Biochemist: What are the two sequences?

Structural biologist: The target, from a bacterial OmpA-like peptidoglycan-associated protein, is: MEAAQARTTQPLTRIEVNGHTDTSGPARYNQGLSERRAAAVAAELVRLGVPRHEIVTRGLGQTQPMVPTPDNTREPQNRRVEIVLR

The starting 75-residue minibinder is: SNDNVPVTIYVPMGPGPEPPGSERGQLEFEKRLLKALKIWFERRKGEMSPSRAKRTKKMIDEFEKEVNEFERKLQ

In silico complex, binder last:
């Protein structure tokens, strides 16, 4: 907790970590995989000193593809973690 | 040009939803994460307090050392 100026705004959230998969494999498995991948990235950031309150993590599974594809489709562009720097 | 335009870094992950077993893919992911953190830090350090910038750089350096060790083990 900082001095009197702290706690004023949302700008303290500086990194969003969003995990994603393609549609290869079952959707429930991909949801968990995306969560683990986001958590692993966030855990690395937190372990190395990035304040946890500046980081938000989400696992989005295969539900928000960058490139739309049919089910059971490998697409490297959808297998990603988005690190959003604010 | 100035304030809170978010920068989204897209970090590729390993090949598909198949079981993870590619240490090379994981190493490449960690290398990309390290690079993204370095770039983010370089842009942010001038707008951080000196102590925050110093700590953040130190932690990025530690991540780099771990990535380098992981790479050596794969050889």
């Amino acid at each position: 907790m900082e001095a009197a100026q702290a706690r004023t705004t949302q700008p303290l959230t500086r990194i969003e970590v969003n995990g994603h998969t393609d549609t290869s494999g079952p959707a429930r498995y991909n949801q968990g995989l995306s969560e683990r991948r986001a958590a692993a990235v966030a855990a690395e950031l937190v372990r190395l000193g990035v304040p946890r309150h500046e980081i938000v993590t989400r696992g989005l599974g295969q539900t928000q593809p960058m490139v739309p594809t049919p089910d059971n489709t490998r697409e490297p562009q959808n297998r990603r973690v988005e690190i959003v720097l604010r | 040009s100035n304030d809170n335009v978010p920068v989204t870094i897209y970090v590729p992950m390993g090949p598909g939803p198949e079981p993870p077993g590619s240490e090379r893919g994981q190493l490449e992911f960690e290398k990309r994460l390290l690079k993204a953190l370095k770039i983010w830090f370089e842009r942010r350090k001038g707008e951080m307090s000196p102590s925050r910038a110093k700590r953040t750089k130190k932690m990025i350096d530690e991540f780099e050392k771990e990535v380098n060790e992981f790479e050596r083990k794969l050889q």

All structures and binding effects here are model predictions, not experimental findings.

Biochemist: What does the site look like?

Structural biologist: A target strand lies beside a helix. Binder V7, I9 and V11 form backbone hydrogen bonds with target L85, I83 and V81, extending the sheet. The following binder loop reaches target R37 and R79, while the two binder helices cover target I15, V41, L48 and L85.

Biochemist: What does F29->Y do in the binder's first helix?

Structural biologist: F29 rests on target V41. Predicted binding stays about the same. In a shifted pose, tyrosine keeps V41 and adds target E44, but binder L33 leaves V41, perhaps an even trade. The starting design stays.

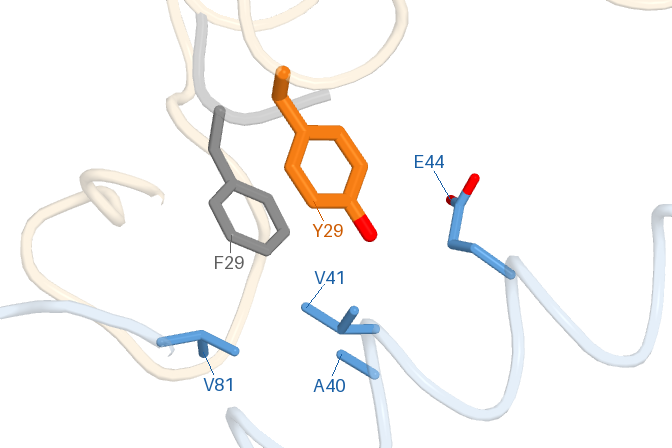
F29->Y near target V41 and E44, with the old side chain gray, the new one orange and target residues blue. These views use one predicted model apiece and draw its polar contacts as dashes; the description keeps to bonds found in a majority of the models.

Biochemist: And V7->F, I9->V and G16->N together?

Structural biologist: V7 and I9 pair with the target strand, I9 also packs against target I83 and L85, and G16's backbone bonds to target R37. This mutant is predicted to leave binding much as it is, and is set aside. The pairing survives, and F7 picks up the L85 packing that V9 loses, possibly compensating. N16 hydrogen-bonds to target D22, S24 and N30.

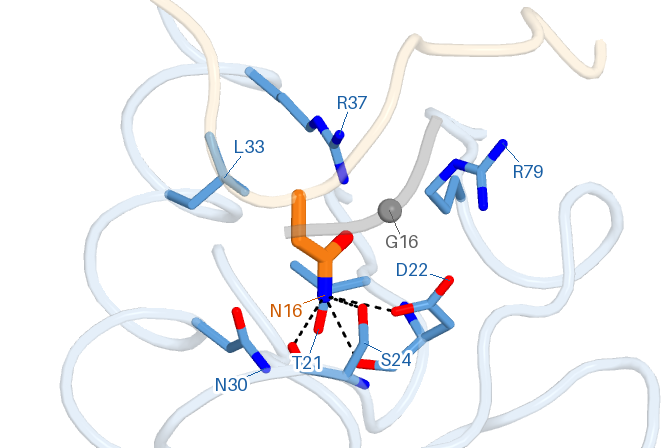
G16->N with target D22, S24, N30 and R37.

Biochemist: What about N4->F, I9->Y and G16->A?

Structural biologist: N4 has no steady partner, I9 lies on target I83 and L85, and G16 bonds to target R37. The combination is predicted to impair binding, and no reliable pose emerges. Tyrosine may crowd the strand interface, but the changes cannot be separated.

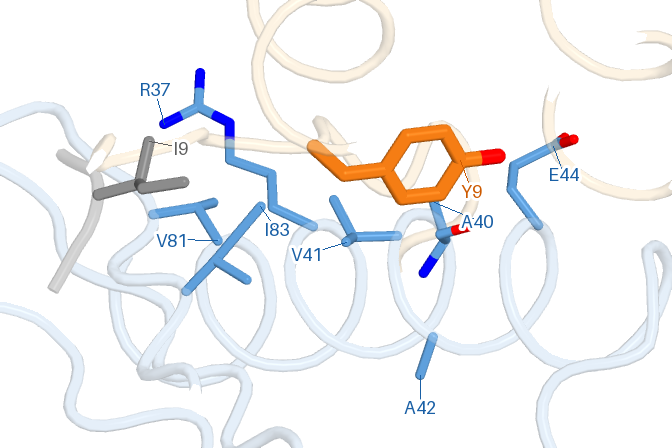
I9->Y overlaid on the earlier pose, near target V41, V81 and I83.

Biochemist: How do N4->H, T8->E and M13->I fare?

Structural biologist: N4 is free, T8 touches target E82 and V84, and loop residue M13 nestles among target R37, R79, R80 and V81. They are predicted to impair binding, leaving the placement uncertain. E8 might repel E82, or branched isoleucine might fit poorly where flexible methionine sits.

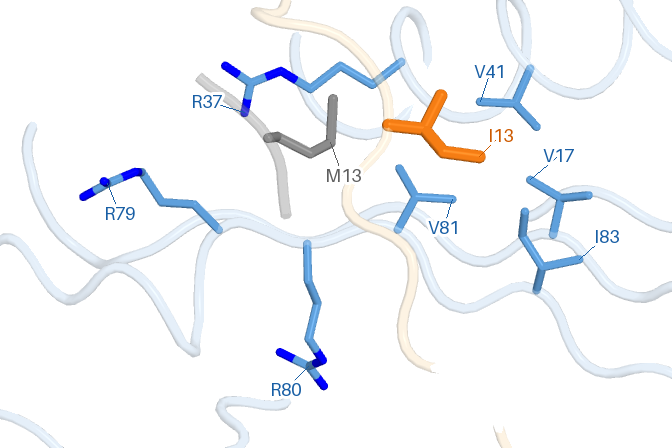
M13->I overlaid on the earlier pose, among target R37, R79, R80 and V81.

Biochemist: And T56->N, in the second helix?

Structural biologist: T56 has no lasting target contact. The change is predicted to improve binding, making this the best design so far. N56 has no steady partner either, but the pose shifts: binder F29 moves from target V41 to I83, and binder E30 reaches target L48. The effect seems indirect, and the contacts do not reveal its cause.

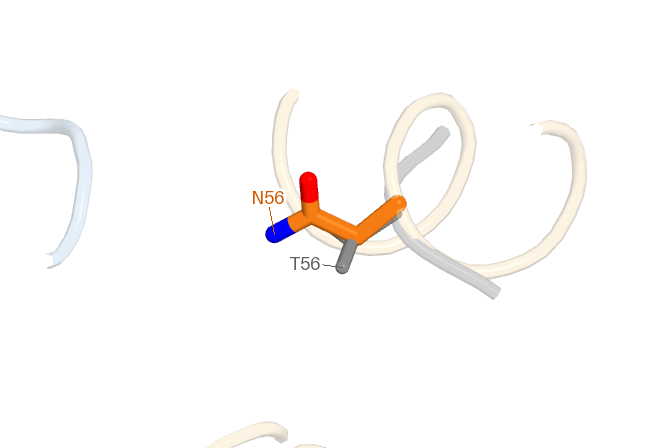
T56->N, with the old binder overlaid on the new pose and no target residue close enough to draw.

Biochemist: With N56 in place, what does Y10->F do?

Structural biologist: Y10, on the binder strand, lies against target M66 and E82. Removing its hydroxyl is predicted to impair binding. Phenylalanine keeps M66 but trades E82 for target R80, and binder P6 and V7 lose packing. The polar tip may suit this charged face of the sheet.

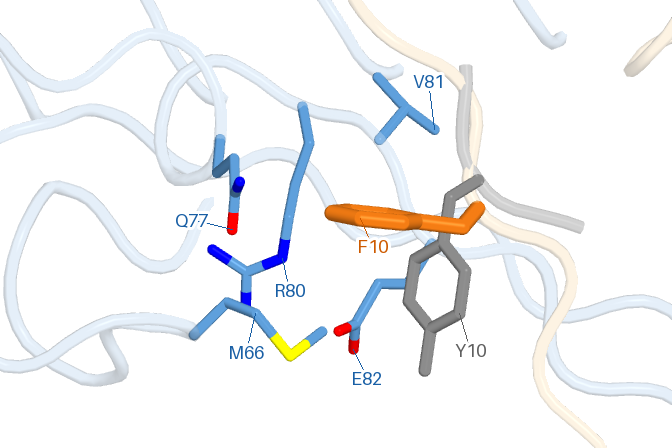
Y10->F with target M66, R80 and E82.

Biochemist: What happens with L33->N?

Structural biologist: Binder L33 now contacts target L45. Asparagine there is predicted to impair binding. It only grazes target V41 and E44, and the pose moves. A short polar side chain probably covers this hydrophobic patch poorly.

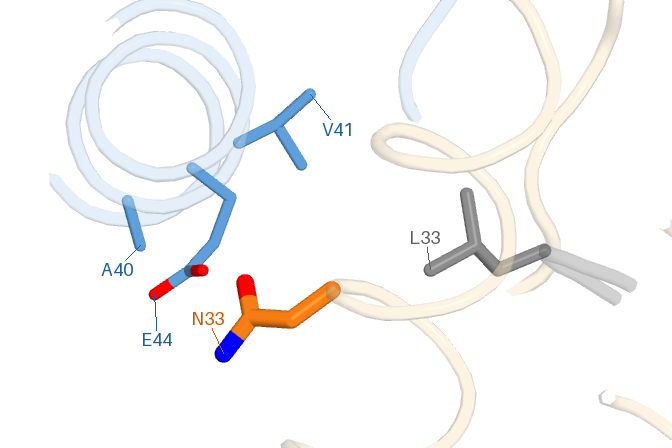
L33->N near target A40, V41 and E44, with the old binder overlaid on the new pose.

Biochemist: And V11->I, G16->L and P19->R?

Structural biologist: V11 pairs with target V81 and touches I83, G16 bonds to target R37, and P19 brushes target A40 and E44. The set is predicted to impair binding severely, with no dependable pose. All three add bulk, so crowding is plausible, but no single culprit stands out.

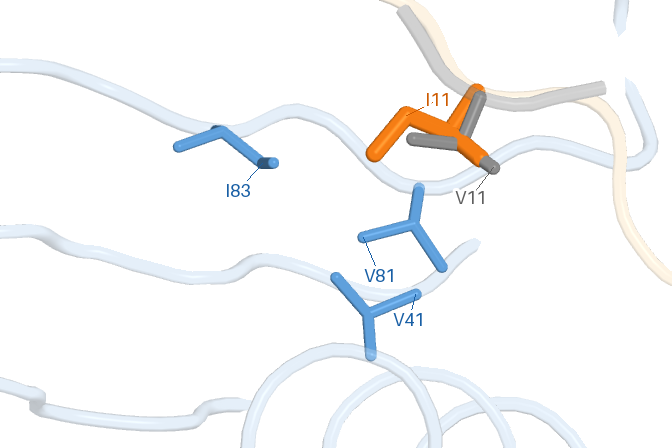
V11->I with target V41, V81 and I83.

Biochemist: What about R52->L?

Structural biologist: R52, in the binder's second helix, forms a salt bridge with target E54. Leucine is predicted to impair binding. It finds no steady partner, and the pose shifts. Binder R44 takes over E54, apparently without making up for the lost bridge and packing.

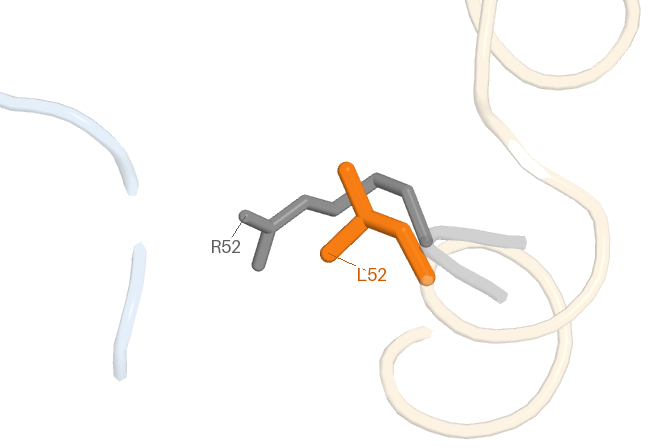
R52->L, with the old binder overlaid on the new pose and no target residue close enough to draw.

Biochemist: How does Q26->E behave?

Structural biologist: Q26, in the first helix, only skims target E44 and R47. Yet the change is predicted to impair binding greatly, and no convincing pose remains. Repulsion from E44 is possible, though such light contacts hardly explain so large an effect.

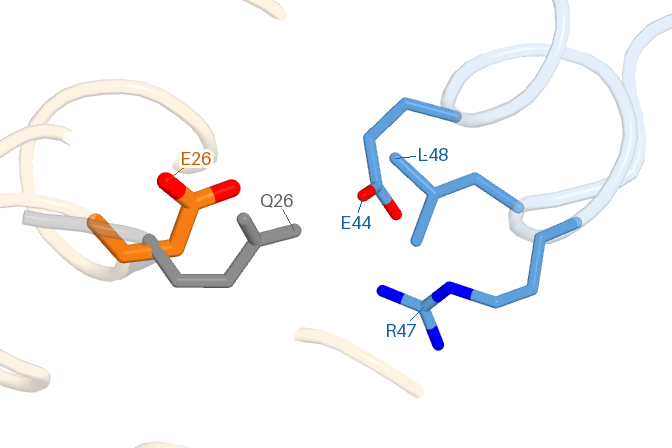
Q26->E overlaid on the earlier pose, near target E44, R47 and L48.

Biochemist: And E30->W, L33->M and F63->Y?

Structural biologist: Binder E30 and F63 both lean on target L48, and binder L33 on target L45. This mutant is predicted to improve binding substantially and becomes the best design so far, with all three carried forward. In the shifted pose, M33 spans target V41, E44 and L45, Y63 keeps L48, and W30 has no steady contact. Methionine's flexible reach may help, but the credit belongs to the set.

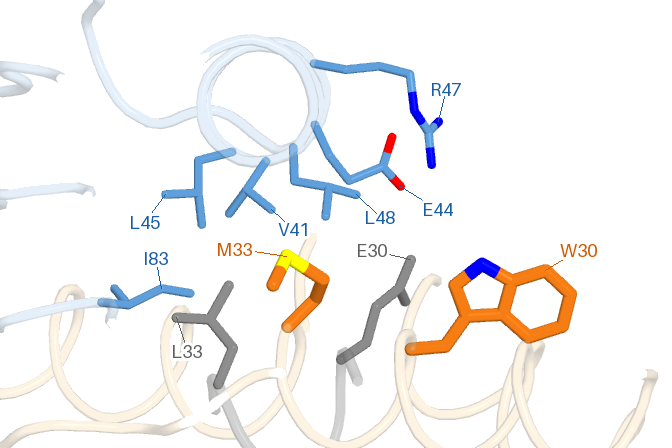
L33->M and E30->W with target V41, E44, L45 and L48.

Biochemist: From there, what do P12->E, K54->R and Y63->F do?

Structural biologist: P12 brushes target R79, K54 has no stable partner, and Y63 sits on target L48. Essentially no change in binding is predicted, so they are not kept. The new residues make much the same contacts, and E12 forms no salt bridge with R79.

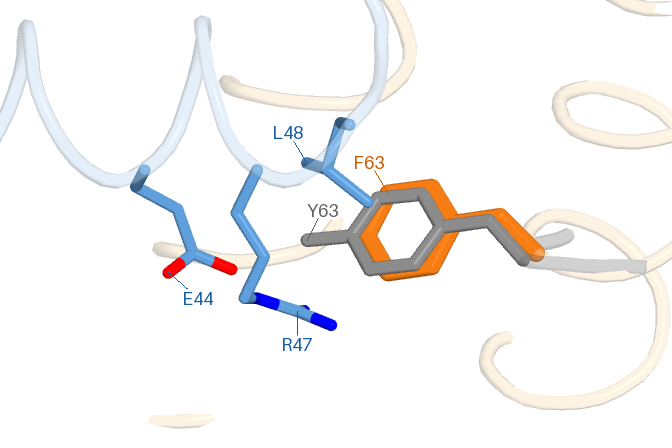
Y63->F with target E44, R47 and L48.

Biochemist: Suppose P12->E and K54->R come with M33->L instead?

Structural biologist: P12 and K54 contribute little contact, while M33 covers target V41, E44 and L45. This version is predicted to impair binding sharply. Leucine retains only L45, and binder V11 loses its packing on the target strand. Since the other two changes are tolerated in the previous mutant, suspicion falls on losing methionine, though that is not isolated.

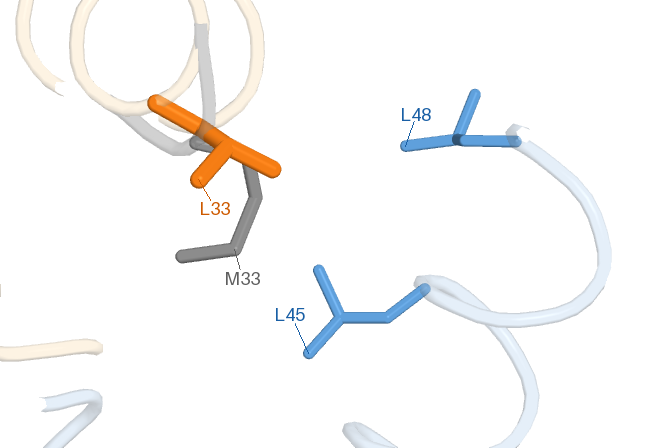
M33->L near target L45 and L48, with the old binder overlaid on the new pose.

Biochemist: And Y63->F alone?

Structural biologist: Y63 rests against target L48. By itself, the change is predicted to impair binding heavily, with no trustworthy pose. Yet it is tolerated alongside P12->E and K54->R, so the hydroxyl's value seems to depend on context. The contacts do not explain why.

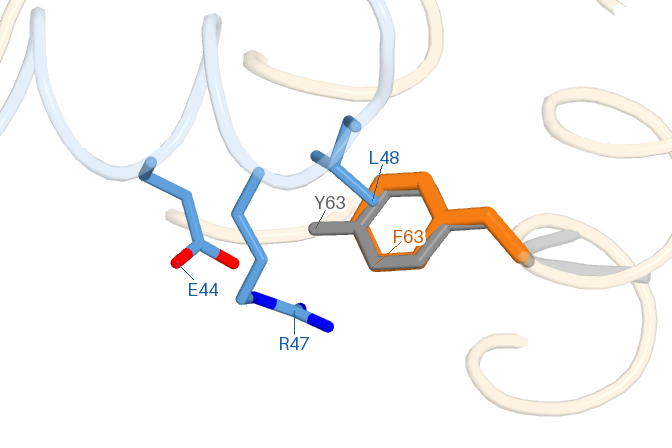
Y63->F overlaid on the earlier pose, near target E44, R47 and L48.

Biochemist: What does M59->K do?

Structural biologist: M59, in the second helix, also packs against target L48. Predicted binding holds about level, and M59 stays. Lysine only grazes target R47, L48 and G49, while binder L37 gains target L45. Position 59 may be peripheral enough to accept a charge.

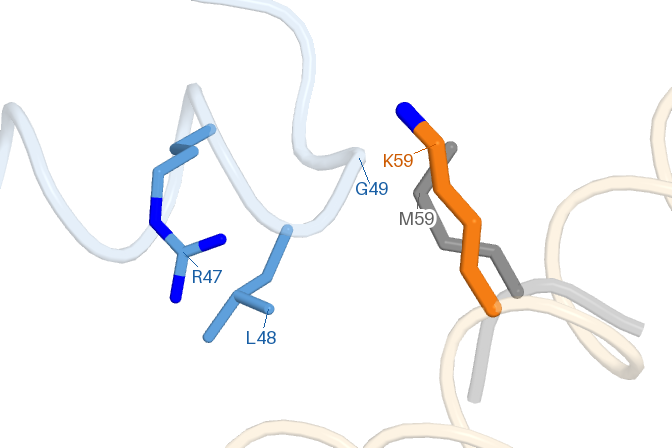
M59->K with target R47, L48 and G49.

Biochemist: How about I9->M, M13->I and P17->F?

Structural biologist: I9 pairs with target I83 and touches L85. M13 lies between target R37, V41 and the R79 to V81 stretch, and P17 meets target L33 and R36. Together the changes are predicted to impair binding drastically, leaving the pose unresolved. Disturbing strand and loop at once may be too much. Isoleucine at 13 again accompanies a loss, but never alone.

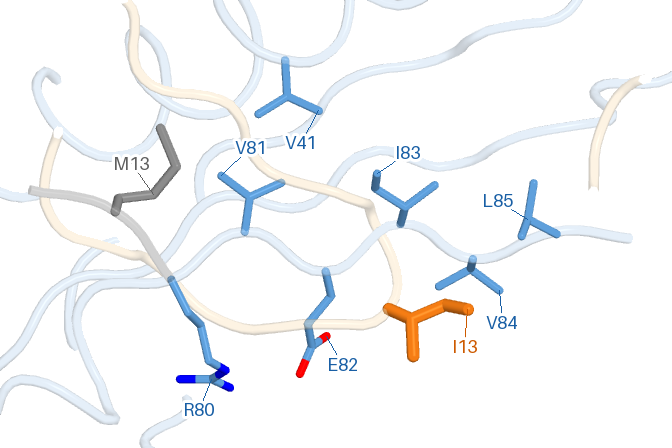
M13->I overlaid on the earlier pose, with target V41, R80, V81 and I83.

Biochemist: And V5->L, G16->A and L37->V?

Structural biologist: V5 skims target L85, G16 bonds to target R37, and binder L37 touches target L48. These are predicted to impair binding. L5 and V37 keep similar contacts, but A16 loses the hydrogen bond. That loss may contribute, although the earlier N16 mutant manages with other polar partners.

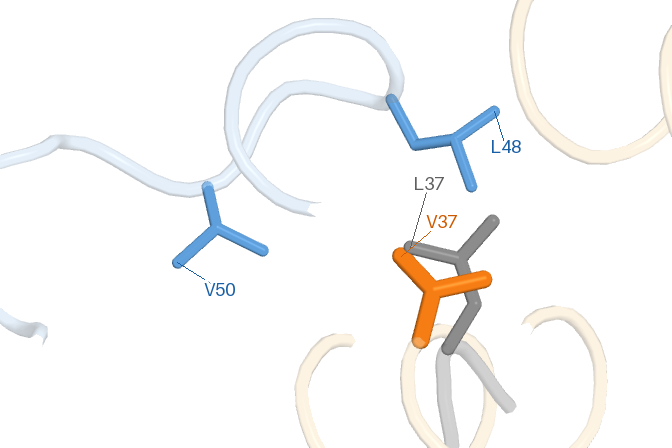
L37->V with target L48 and V50.

Biochemist: What about I9->R?

Structural biologist: I9 joins the sheet at target I83 and lies against L85. Arginine is predicted to impair binding profoundly, and the binder has no credible placement. A long, charged side chain probably cannot settle among these hydrophobic residues, which fits valine being tolerated earlier and tyrosine and methionine appearing in poorer mutants.

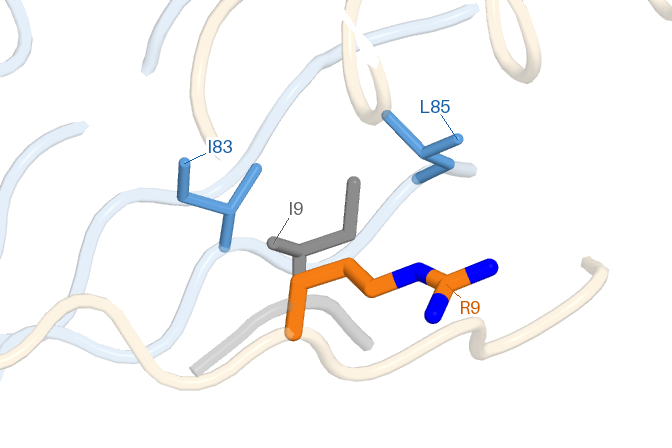
I9->R with target I83 and L85.

Biochemist: And M13->E, R43->W and M59->N?

Structural biologist: M13 fills its niche by target R37, V41 and V81, binder R43 bonds to target L85's backbone, and M59 touches target L48. The trio is predicted to impair binding strongly. E13 forms a salt bridge with target R79 but abandons the niche, and binder G14, P15 and G16 lose their bonds to R37. W43 packs on target L85 and R86 without the hydrogen bond, and N59 scarcely reaches L48. One new charge pair apparently cannot repay these losses.

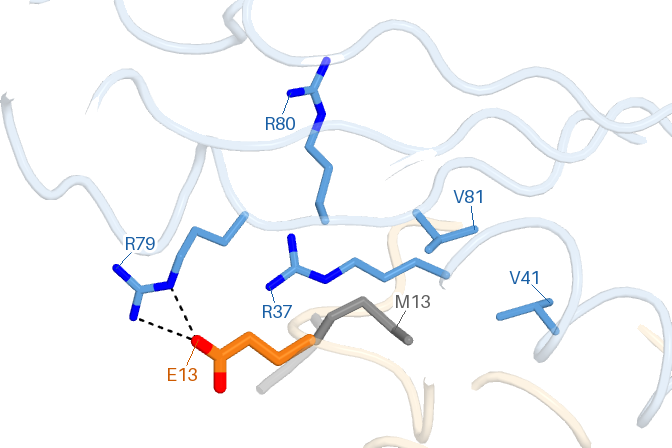
M13->E with target R37, V41, R79 and V81.

Biochemist: Which design is best overall?

Structural biologist: The one carrying T56->N, E30->W, L33->M and F63->Y. It is predicted to improve binding greatly over the start, with a confidently modelled interface: SNDNVPVTIYVPMGPGPEPPGSERGQLEFWKRMLKALKIWFERRKGEMSPSRAKRNKKMIDEYEKEVNEFERKLQ

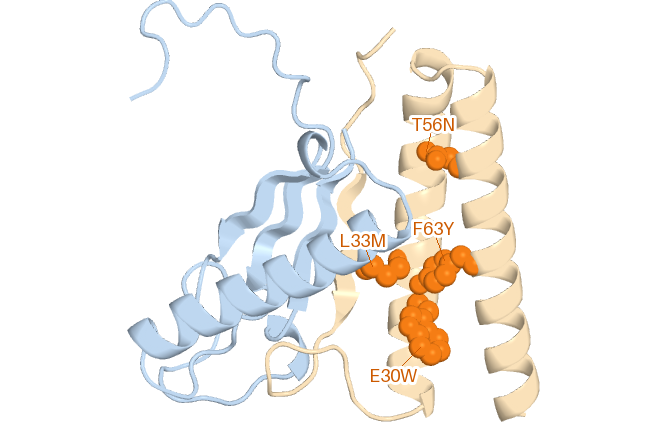
The final complex, with the target pale blue, the binder pale orange and side chains differing from the start as orange spheres.

Biochemist: So what does this target want?

Structural biologist: The predictions favor a binder strand pairing with target V81, I83 and L85 through positions 7, 9 and 11, with compact hydrophobic side chains at 9 and 11 and tyrosine at 10. In the loop, they favor methionine at 13 and a backbone at 14 to 16 that hydrogen-bonds to target R37.

On the binder helices, they favor methionine at 33 across target V41, E44 and L45, with leucine at 37 and tyrosine at 63 against target L48. Binder W40 covers target I15, V50 and P51, while binder R43 and E47 bond to target L85 and R14, respectively. Asparagine at 56 appears to help indirectly, and arginine is preferred to leucine at 52.

The predictions argue against arginine at 9, glutamate at 26 and asparagine at 33 and, less certainly, against replacing M13 or adding hydrophobic bulk at 16.